# Side-chain replacements in a minibinder against a Chloroflexota oxidoreductase domain

The target is a pyruvate/ketoisovalerate oxidoreductase catalytic domain-containing protein from Chloroflexota, possibly just one domain of it.

Target sequence: MREATNFLLAGVGGQGTILASDVLVNVGLAAGYQAKQAEVHGMSQRGGSVTSFVRWGRVVYSPLVGGGEVDVLLAFEKAEALRNLNQLRLGALALINLAAIEPVTVTSGGQSYPTDDTLRSKVAEVTRNVIYVDGEAKASELGNIRTANVVLLGALSALMEREGLTGAELSADAWLAVITERVPPKFVELNRQAFEVGWEAVTGTG

Starting binder, 74 residues: GEYTLEIRPADGPPVAVVPLPFELDDDLDDDDLEKILALADRLVDRLARRTGRNDWRATIRDEDGDPIHYVLFR

The site centres on a target strand and the loop after it. The binder's fourth strand lies alongside, with Ile68, Tyr70, Leu72 and Arg74 forming backbone hydrogen bonds to target Met43, His41, Glu39 and Gln37, respectively. Between them, binder Val71 and Phe73 rest on target Val40 and Ala38. The binder's first helix contributes Leu37 and Asp41.

All structures and outcomes here are computed, and none is confirmed by experiment. Each trial alters the reference, meaning the best binder so far, and is compared with it.

## Trial 1: asparagine in place of Asp41, threonine in place of Arg74

Provided both replacements are present, the binder's hold is predicted to loosen. In the reference, Asp41 hydrogen-bonds to target Ser62 and lies against target Leu64, while Arg74 pairs with target Gln37. The variant cannot be placed reliably, so contacts cannot explain the loss. Neither replacement is kept.

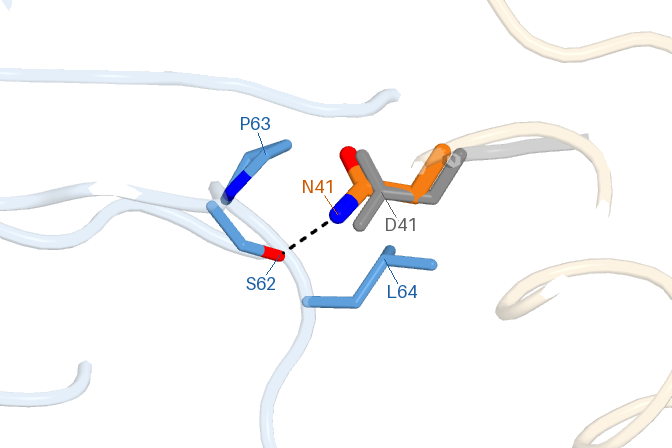
Asparagine (orange) in place of Asp41 (gray), with target Ser62, Pro63 and Leu64 in blue. The close-ups each come from a single predicted structure, whose polar contacts are dashed; the text counts only contacts that most of the models share.

## Trial 2: threonine in place of Asn54, leucine in place of His69, arginine in place of Leu72

What this set does is boost predicted binding, and it becomes the reference. Position 54 still lacks a steady contact, Leu69 only grazes the target where histidine rested on target Gly42, and Arg72 keeps the backbone bond to target Glu39. Elsewhere, Arg74 gains a salt bridge to target Asp22, and Tyr70 loses a hydrogen bond to target His41. The bridge may help, but no single replacement can be credited.

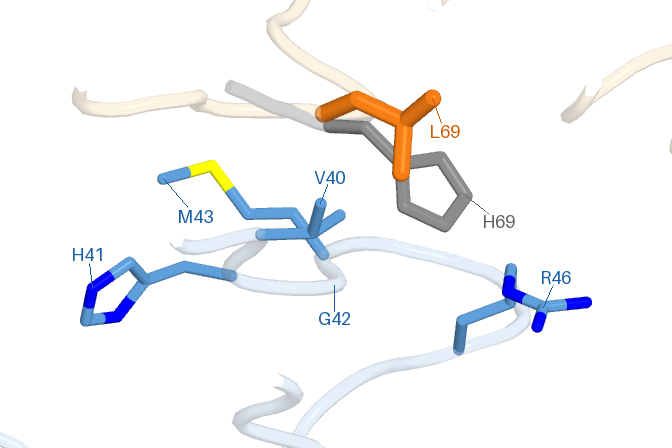
Leucine in place of His69, near target Val40, His41, Gly42 and Arg46.

## Trial 3: leucine in place of Arg74

The Leu74 mutant is expected to bind far less avidly than the reference, and is dropped. Leucine retains the backbone pairing with target Gln37 but loses arginine's additional hydrogen bond there and its salt bridge to target Asp22. This patch apparently needs a polar partner, even though binder Arg72 now bridges to target Glu39.

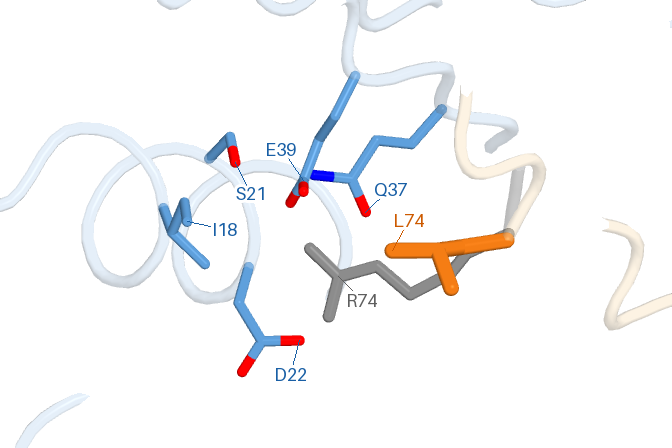
Leucine in place of Arg74, near target Asp22, Gln37 and Glu39.

## Trial 4: glutamine in place of Arg74

With Gln74 present, the modelled hold stays about the same, so arginine remains. Glutamine hydrogen-bonds to target Asp22 and Gln37, while binder Arg72 forms salt bridges to target Asp22 and Glu39. Set beside leucine, this suggests that position 74 can spare its charge if these polar groups still find partners.

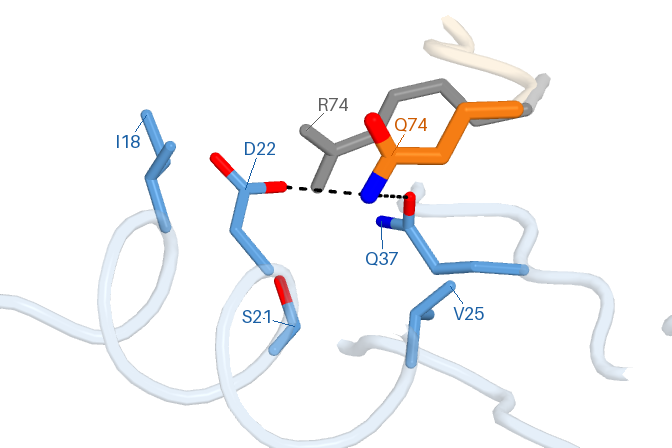
Glutamine in place of Arg74, near target Ser21, Asp22 and Gln37.

## Trial 5: threonine in place of Ile68, phenylalanine in place of Val71

What this pair does is sharply reduce predicted binding, and it is discarded. Position 68 still pairs with target Met43 and position 71 still meets target Val40, so the contacts offer no explanation. An aromatic ring may be too bulky at 71, but threonine could also be responsible.

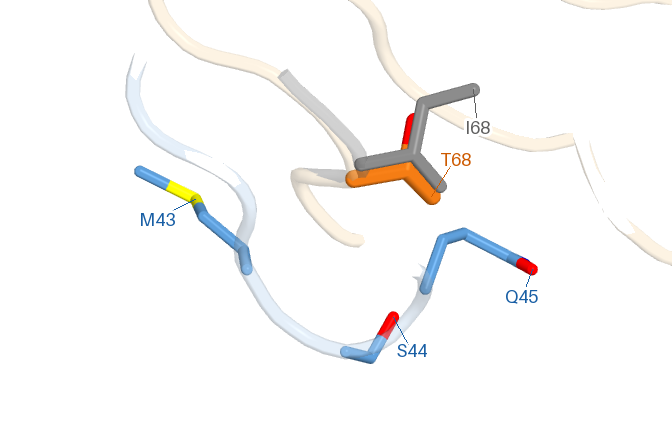
Threonine in place of Ile68, near target Met43, Ser44 and Gln45.

## Trial 6: isoleucine in place of Leu37, glutamate in place of Tyr70, glutamine in place of Arg74

This mutant is predicted to bind less avidly than the reference, which stands. Ile37 preserves leucine's contacts with target Val40 and Leu64. Glu70 keeps its backbone bond but loses tyrosine's packing against target His41 and Met43. Gln74 bonds as it does in trial 4, where it is neutral, so the cost probably lies with the other replacements or the combination.

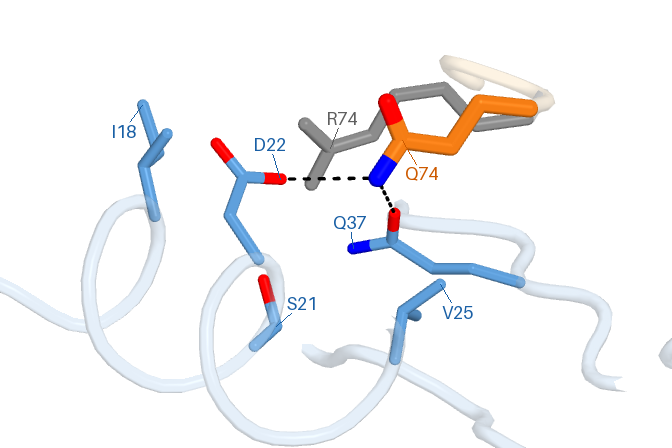
Glutamine in place of Arg74, beside target Asp22, Val25 and Gln37.

## Trial 7: glutamine in place of Asp41, serine in place of Tyr70

Provided Gln41 and Ser70 are present, the computed hold loosens greatly. Gln41 lies against target Ser62, Pro63 and Leu64 without aspartate's hydrogen bond to the serine. Ser70 is too short to cover target His41 and Met43 as tyrosine does. Either loss could matter, and neither replacement is kept.

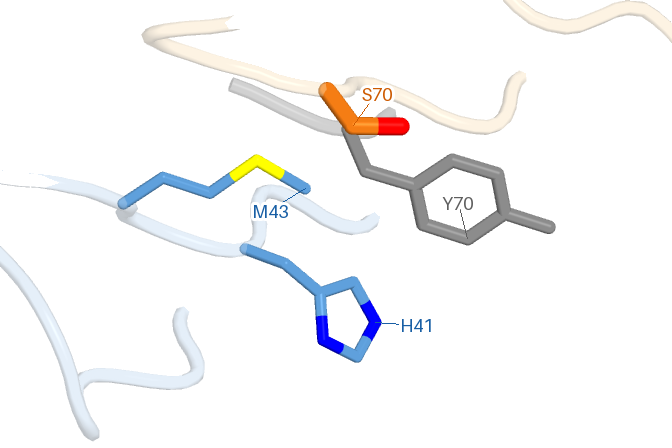
Serine in place of Tyr70, near target His41 and Met43.

## Trial 8: glutamine in place of Asp45, valine in place of Ile68

What these replacements do is strengthen predicted binding, and both enter the reference. Binder Gln45 brushes target Tyr61 and Ser62, where aspartate has no lasting contact. Val68 keeps the backbone bond to target Met43. Removing a negative charge at the interface edge may help, though such small contact changes leave the cause uncertain.

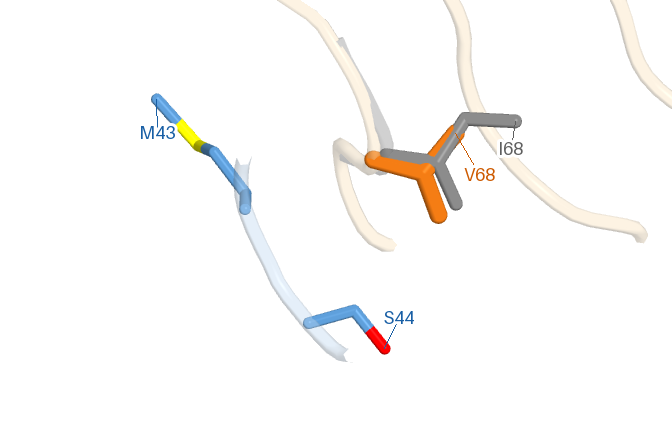
Valine in place of Ile68, near target Met43 and Ser44.

## Trial 9: lysine in place of Asp29, serine in place of Asp41, phenylalanine in place of Val71

The triple mutant is expected to bind much less avidly, and is set aside. Lys29 loses a faint contact with target Arg46, whose charge it now shares. Ser41 lacks the hydrogen bond to target Ser62. Phe71 still meets target Val40, while binder Phe73 leaves target Pro63. Both variants carrying Phe71 fare badly, although neither isolates it.

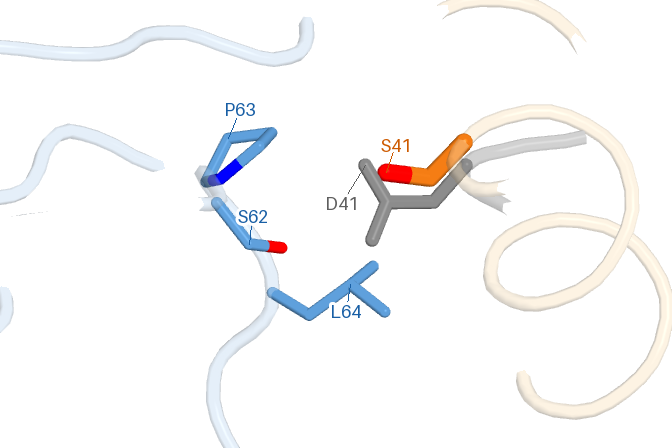
Serine in place of Asp41, near target Ser62, Pro63 and Leu64.

## Trial 10: isoleucine in place of Val71

With Ile71 present, the predicted hold is essentially unchanged, and valine stays. Both side chains rest on target Val40. Both are also nonpolar and branched at the beta carbon, a shape that suits strands and may explain why the extra carbon is tolerated.

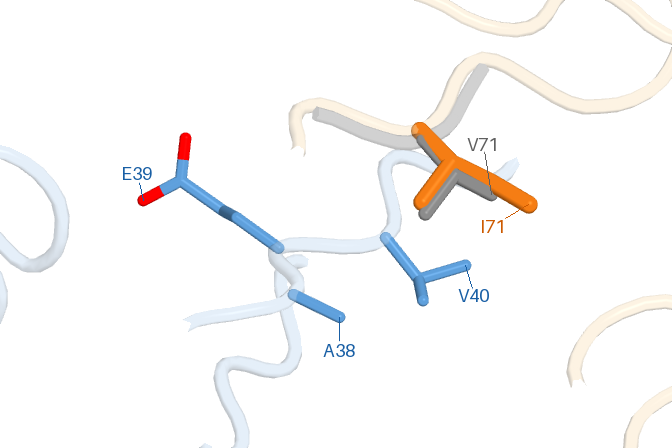
Isoleucine in place of Val71, near target Ala38, Glu39 and Val40.

## Trial 11: lysine in place of Leu28, proline in place of Glu34, methionine in place of Gln45

What this trio does is reduce modelled binding, so it is dropped. Met45 sits more fully against target Tyr61 and Ser62, but Lys28 loses the backbone hydrogen bond to target Arg46. Pro34, like glutamate, makes no steady contact, and it may distort the first helix. Binder Arg74 switches its salt bridge from target Asp22 to Glu39, while binder Leu37 and Phe73 lose target Leu64 and Pro63, respectively.

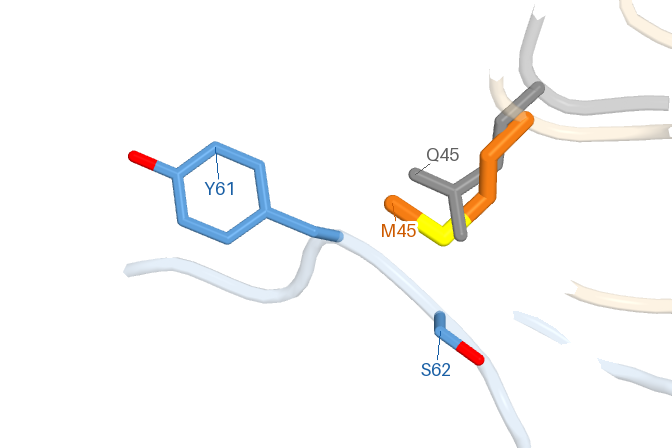
Methionine in place of binder Gln45, near target Tyr61 and Ser62.

## Trial 12: glutamate in place of Tyr70

The Glu70 mutant is predicted to bind about as well as the reference, which keeps tyrosine. The backbone bond to target His41 survives, the side chain's contact shifts to target Met43, and binder Arg72 now leans on the histidine. The aromatic ring therefore seems dispensable, at least in this background.

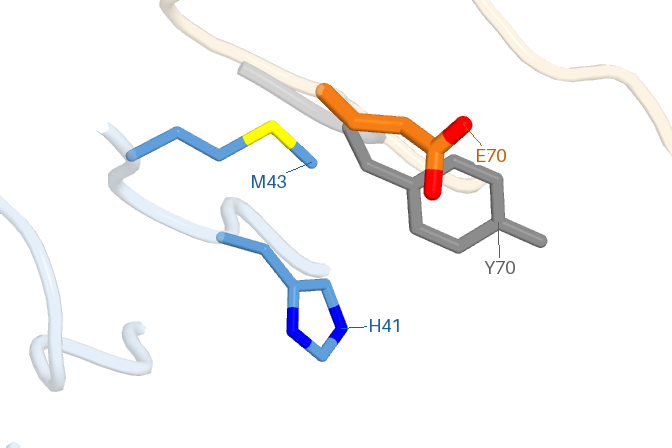
Glutamate in place of Tyr70, near target His41 and Met43.

## Trial 13: tyrosine in place of Asp26, serine in place of Glu34, histidine in place of Val71

Provided all three are present, the hold is predicted to loosen drastically, and none is kept. In the reference, the Asp26 backbone bonds to target Gln45, Glu34 has no stable partner, and Val71 covers target Val40. A polar ring may suit that nonpolar contact poorly, but the variant has no dependable modelled position in which to check this.

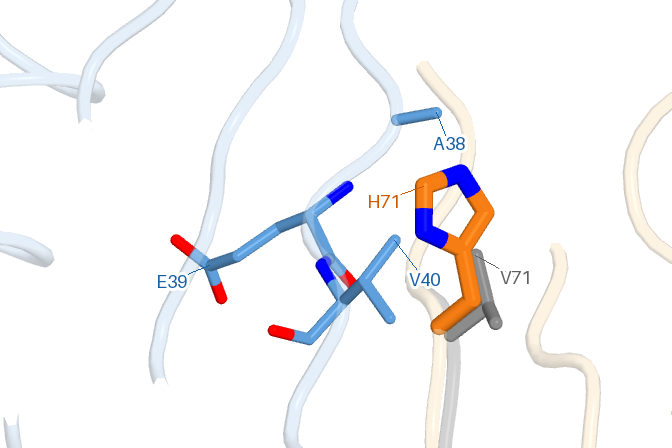
Histidine in place of Val71, overlaid on the earlier design's pose, near target Ala38, Glu39 and Val40.

## Trial 14: methionine in place of Glu34

What Met34 does is boost predicted binding, and it joins the reference. Where glutamate makes no steady contact, methionine reaches target Phe53 and Gln87. Binder Leu37 also gains target Phe53, although Phe73 loses target Pro63. The flexible, nonpolar side chain probably helps by extending the helix's hydrophobic face over the target's aromatic ring.

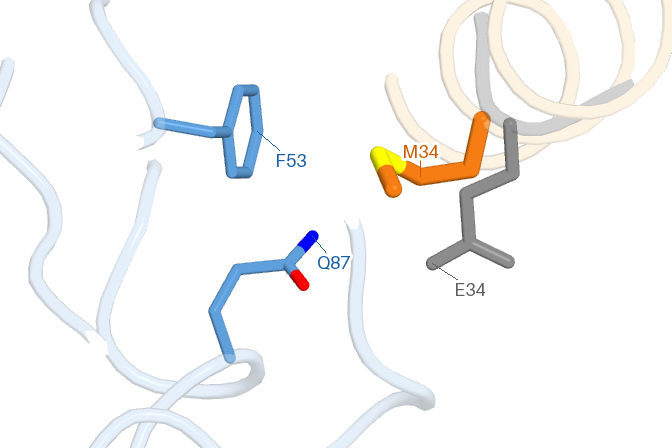
Methionine in place of Glu34, near target Phe53 and Gln87.

## Trial 15: methionine in place of Leu37, asparagine in place of Pro67, leucine in place of Val71

This mutant is expected to bind far less avidly than the reference, and is discarded. Met37 keeps leucine's partners, but Asn67 only skims target Met43, on which proline rests. Leu71 retains target Val40 and loses target Ala38. Binder Met34 slips off target Phe53, and Asp26 loses its bond to target Gln45. New packing by binder Leu33 and Val68 apparently fails to compensate.

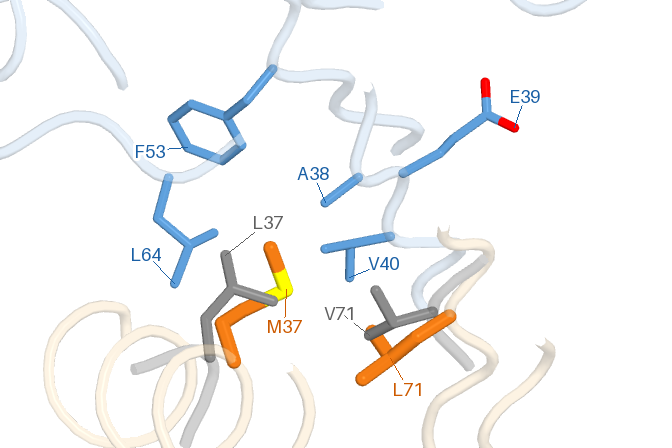
Methionine in place of Leu37 and leucine in place of Val71, near target Ala38, Val40, Phe53 and Leu64.

## Trial 16: asparagine in place of Val68

With Asn68 present, the computed hold loosens greatly, so valine stays. Asparagine touches target Gln45 but loses the backbone bond to target Met43, and binder Met34 parts from target Phe53. Isoleucine, threonine and valine all keep that bond, suggesting that beta branching holds this end of the strand in shape for pairing.

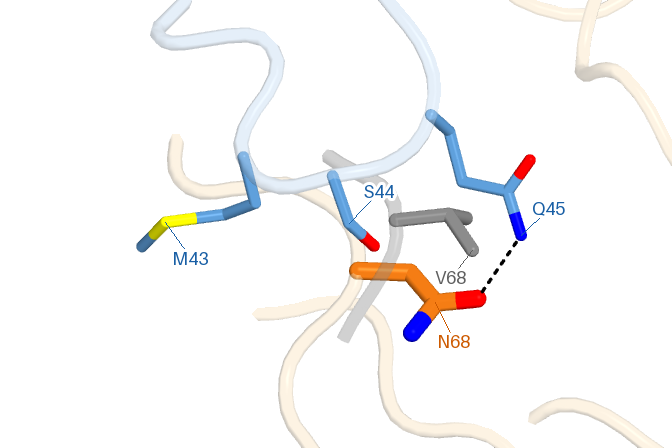
Asparagine in place of Val68, near target Met43, Ser44 and Gln45.

## The resulting design

The best design overall comes from trial 14: GEYTLEIRPADGPPVAVVPLPFELDDDLDDDDLMKILALADRLVQRLARRTGRTDWRATIRDEDGDPVLYVRFR

It carries Met34, Gln45, Thr54, Val68, Leu69 and Arg72. Its predicted binding is far better than the starting binder's, and its interface is modelled with confidence.

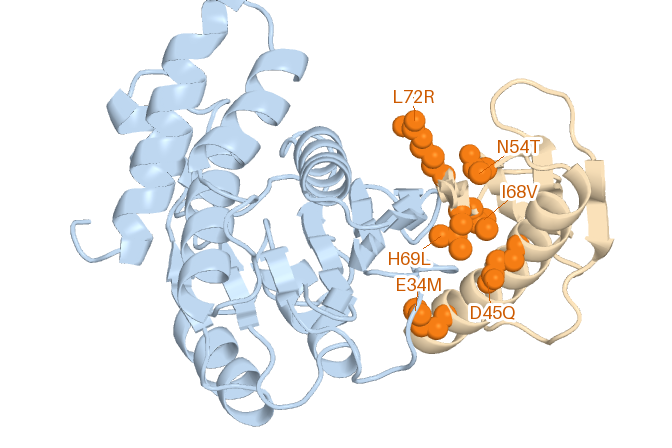
The whole complex, with the target pale blue, the binder pale orange and side chains that differ from the start as orange spheres.

## What this target wants from a binder

The predictions favor a strand whose positions 68, 70, 72 and 74 pair with the target backbone from Met43 to Gln37. They favor nonpolar, beta-branched valine or isoleucine at 68, and also at 71 against target Val40. At 74 they favor arginine or glutamine, able to bond with target Asp22 and Gln37. Position 70 accepts tyrosine or, in one background, glutamate.

On the helix, the favored arrangement has Met34 and Leu37 covering the target's hydrophobic Phe53, Val40 and Leu64, with Asp41 bonding to target Ser62. Every variant that replaces Asp41 fares worse, though always alongside other changes. Nearby, the backbones of binder Asp26 and Leu28 bond to target Gln45 and Arg46, and binder Asp30 forms a salt bridge with that arginine.

The predictions most clearly disfavor leucine at 74 and asparagine at 68, each tested alone. Rings or leucine at 71, serine at 70 and proline at 34 also appear unfavorable, but that evidence comes only from combined replacements.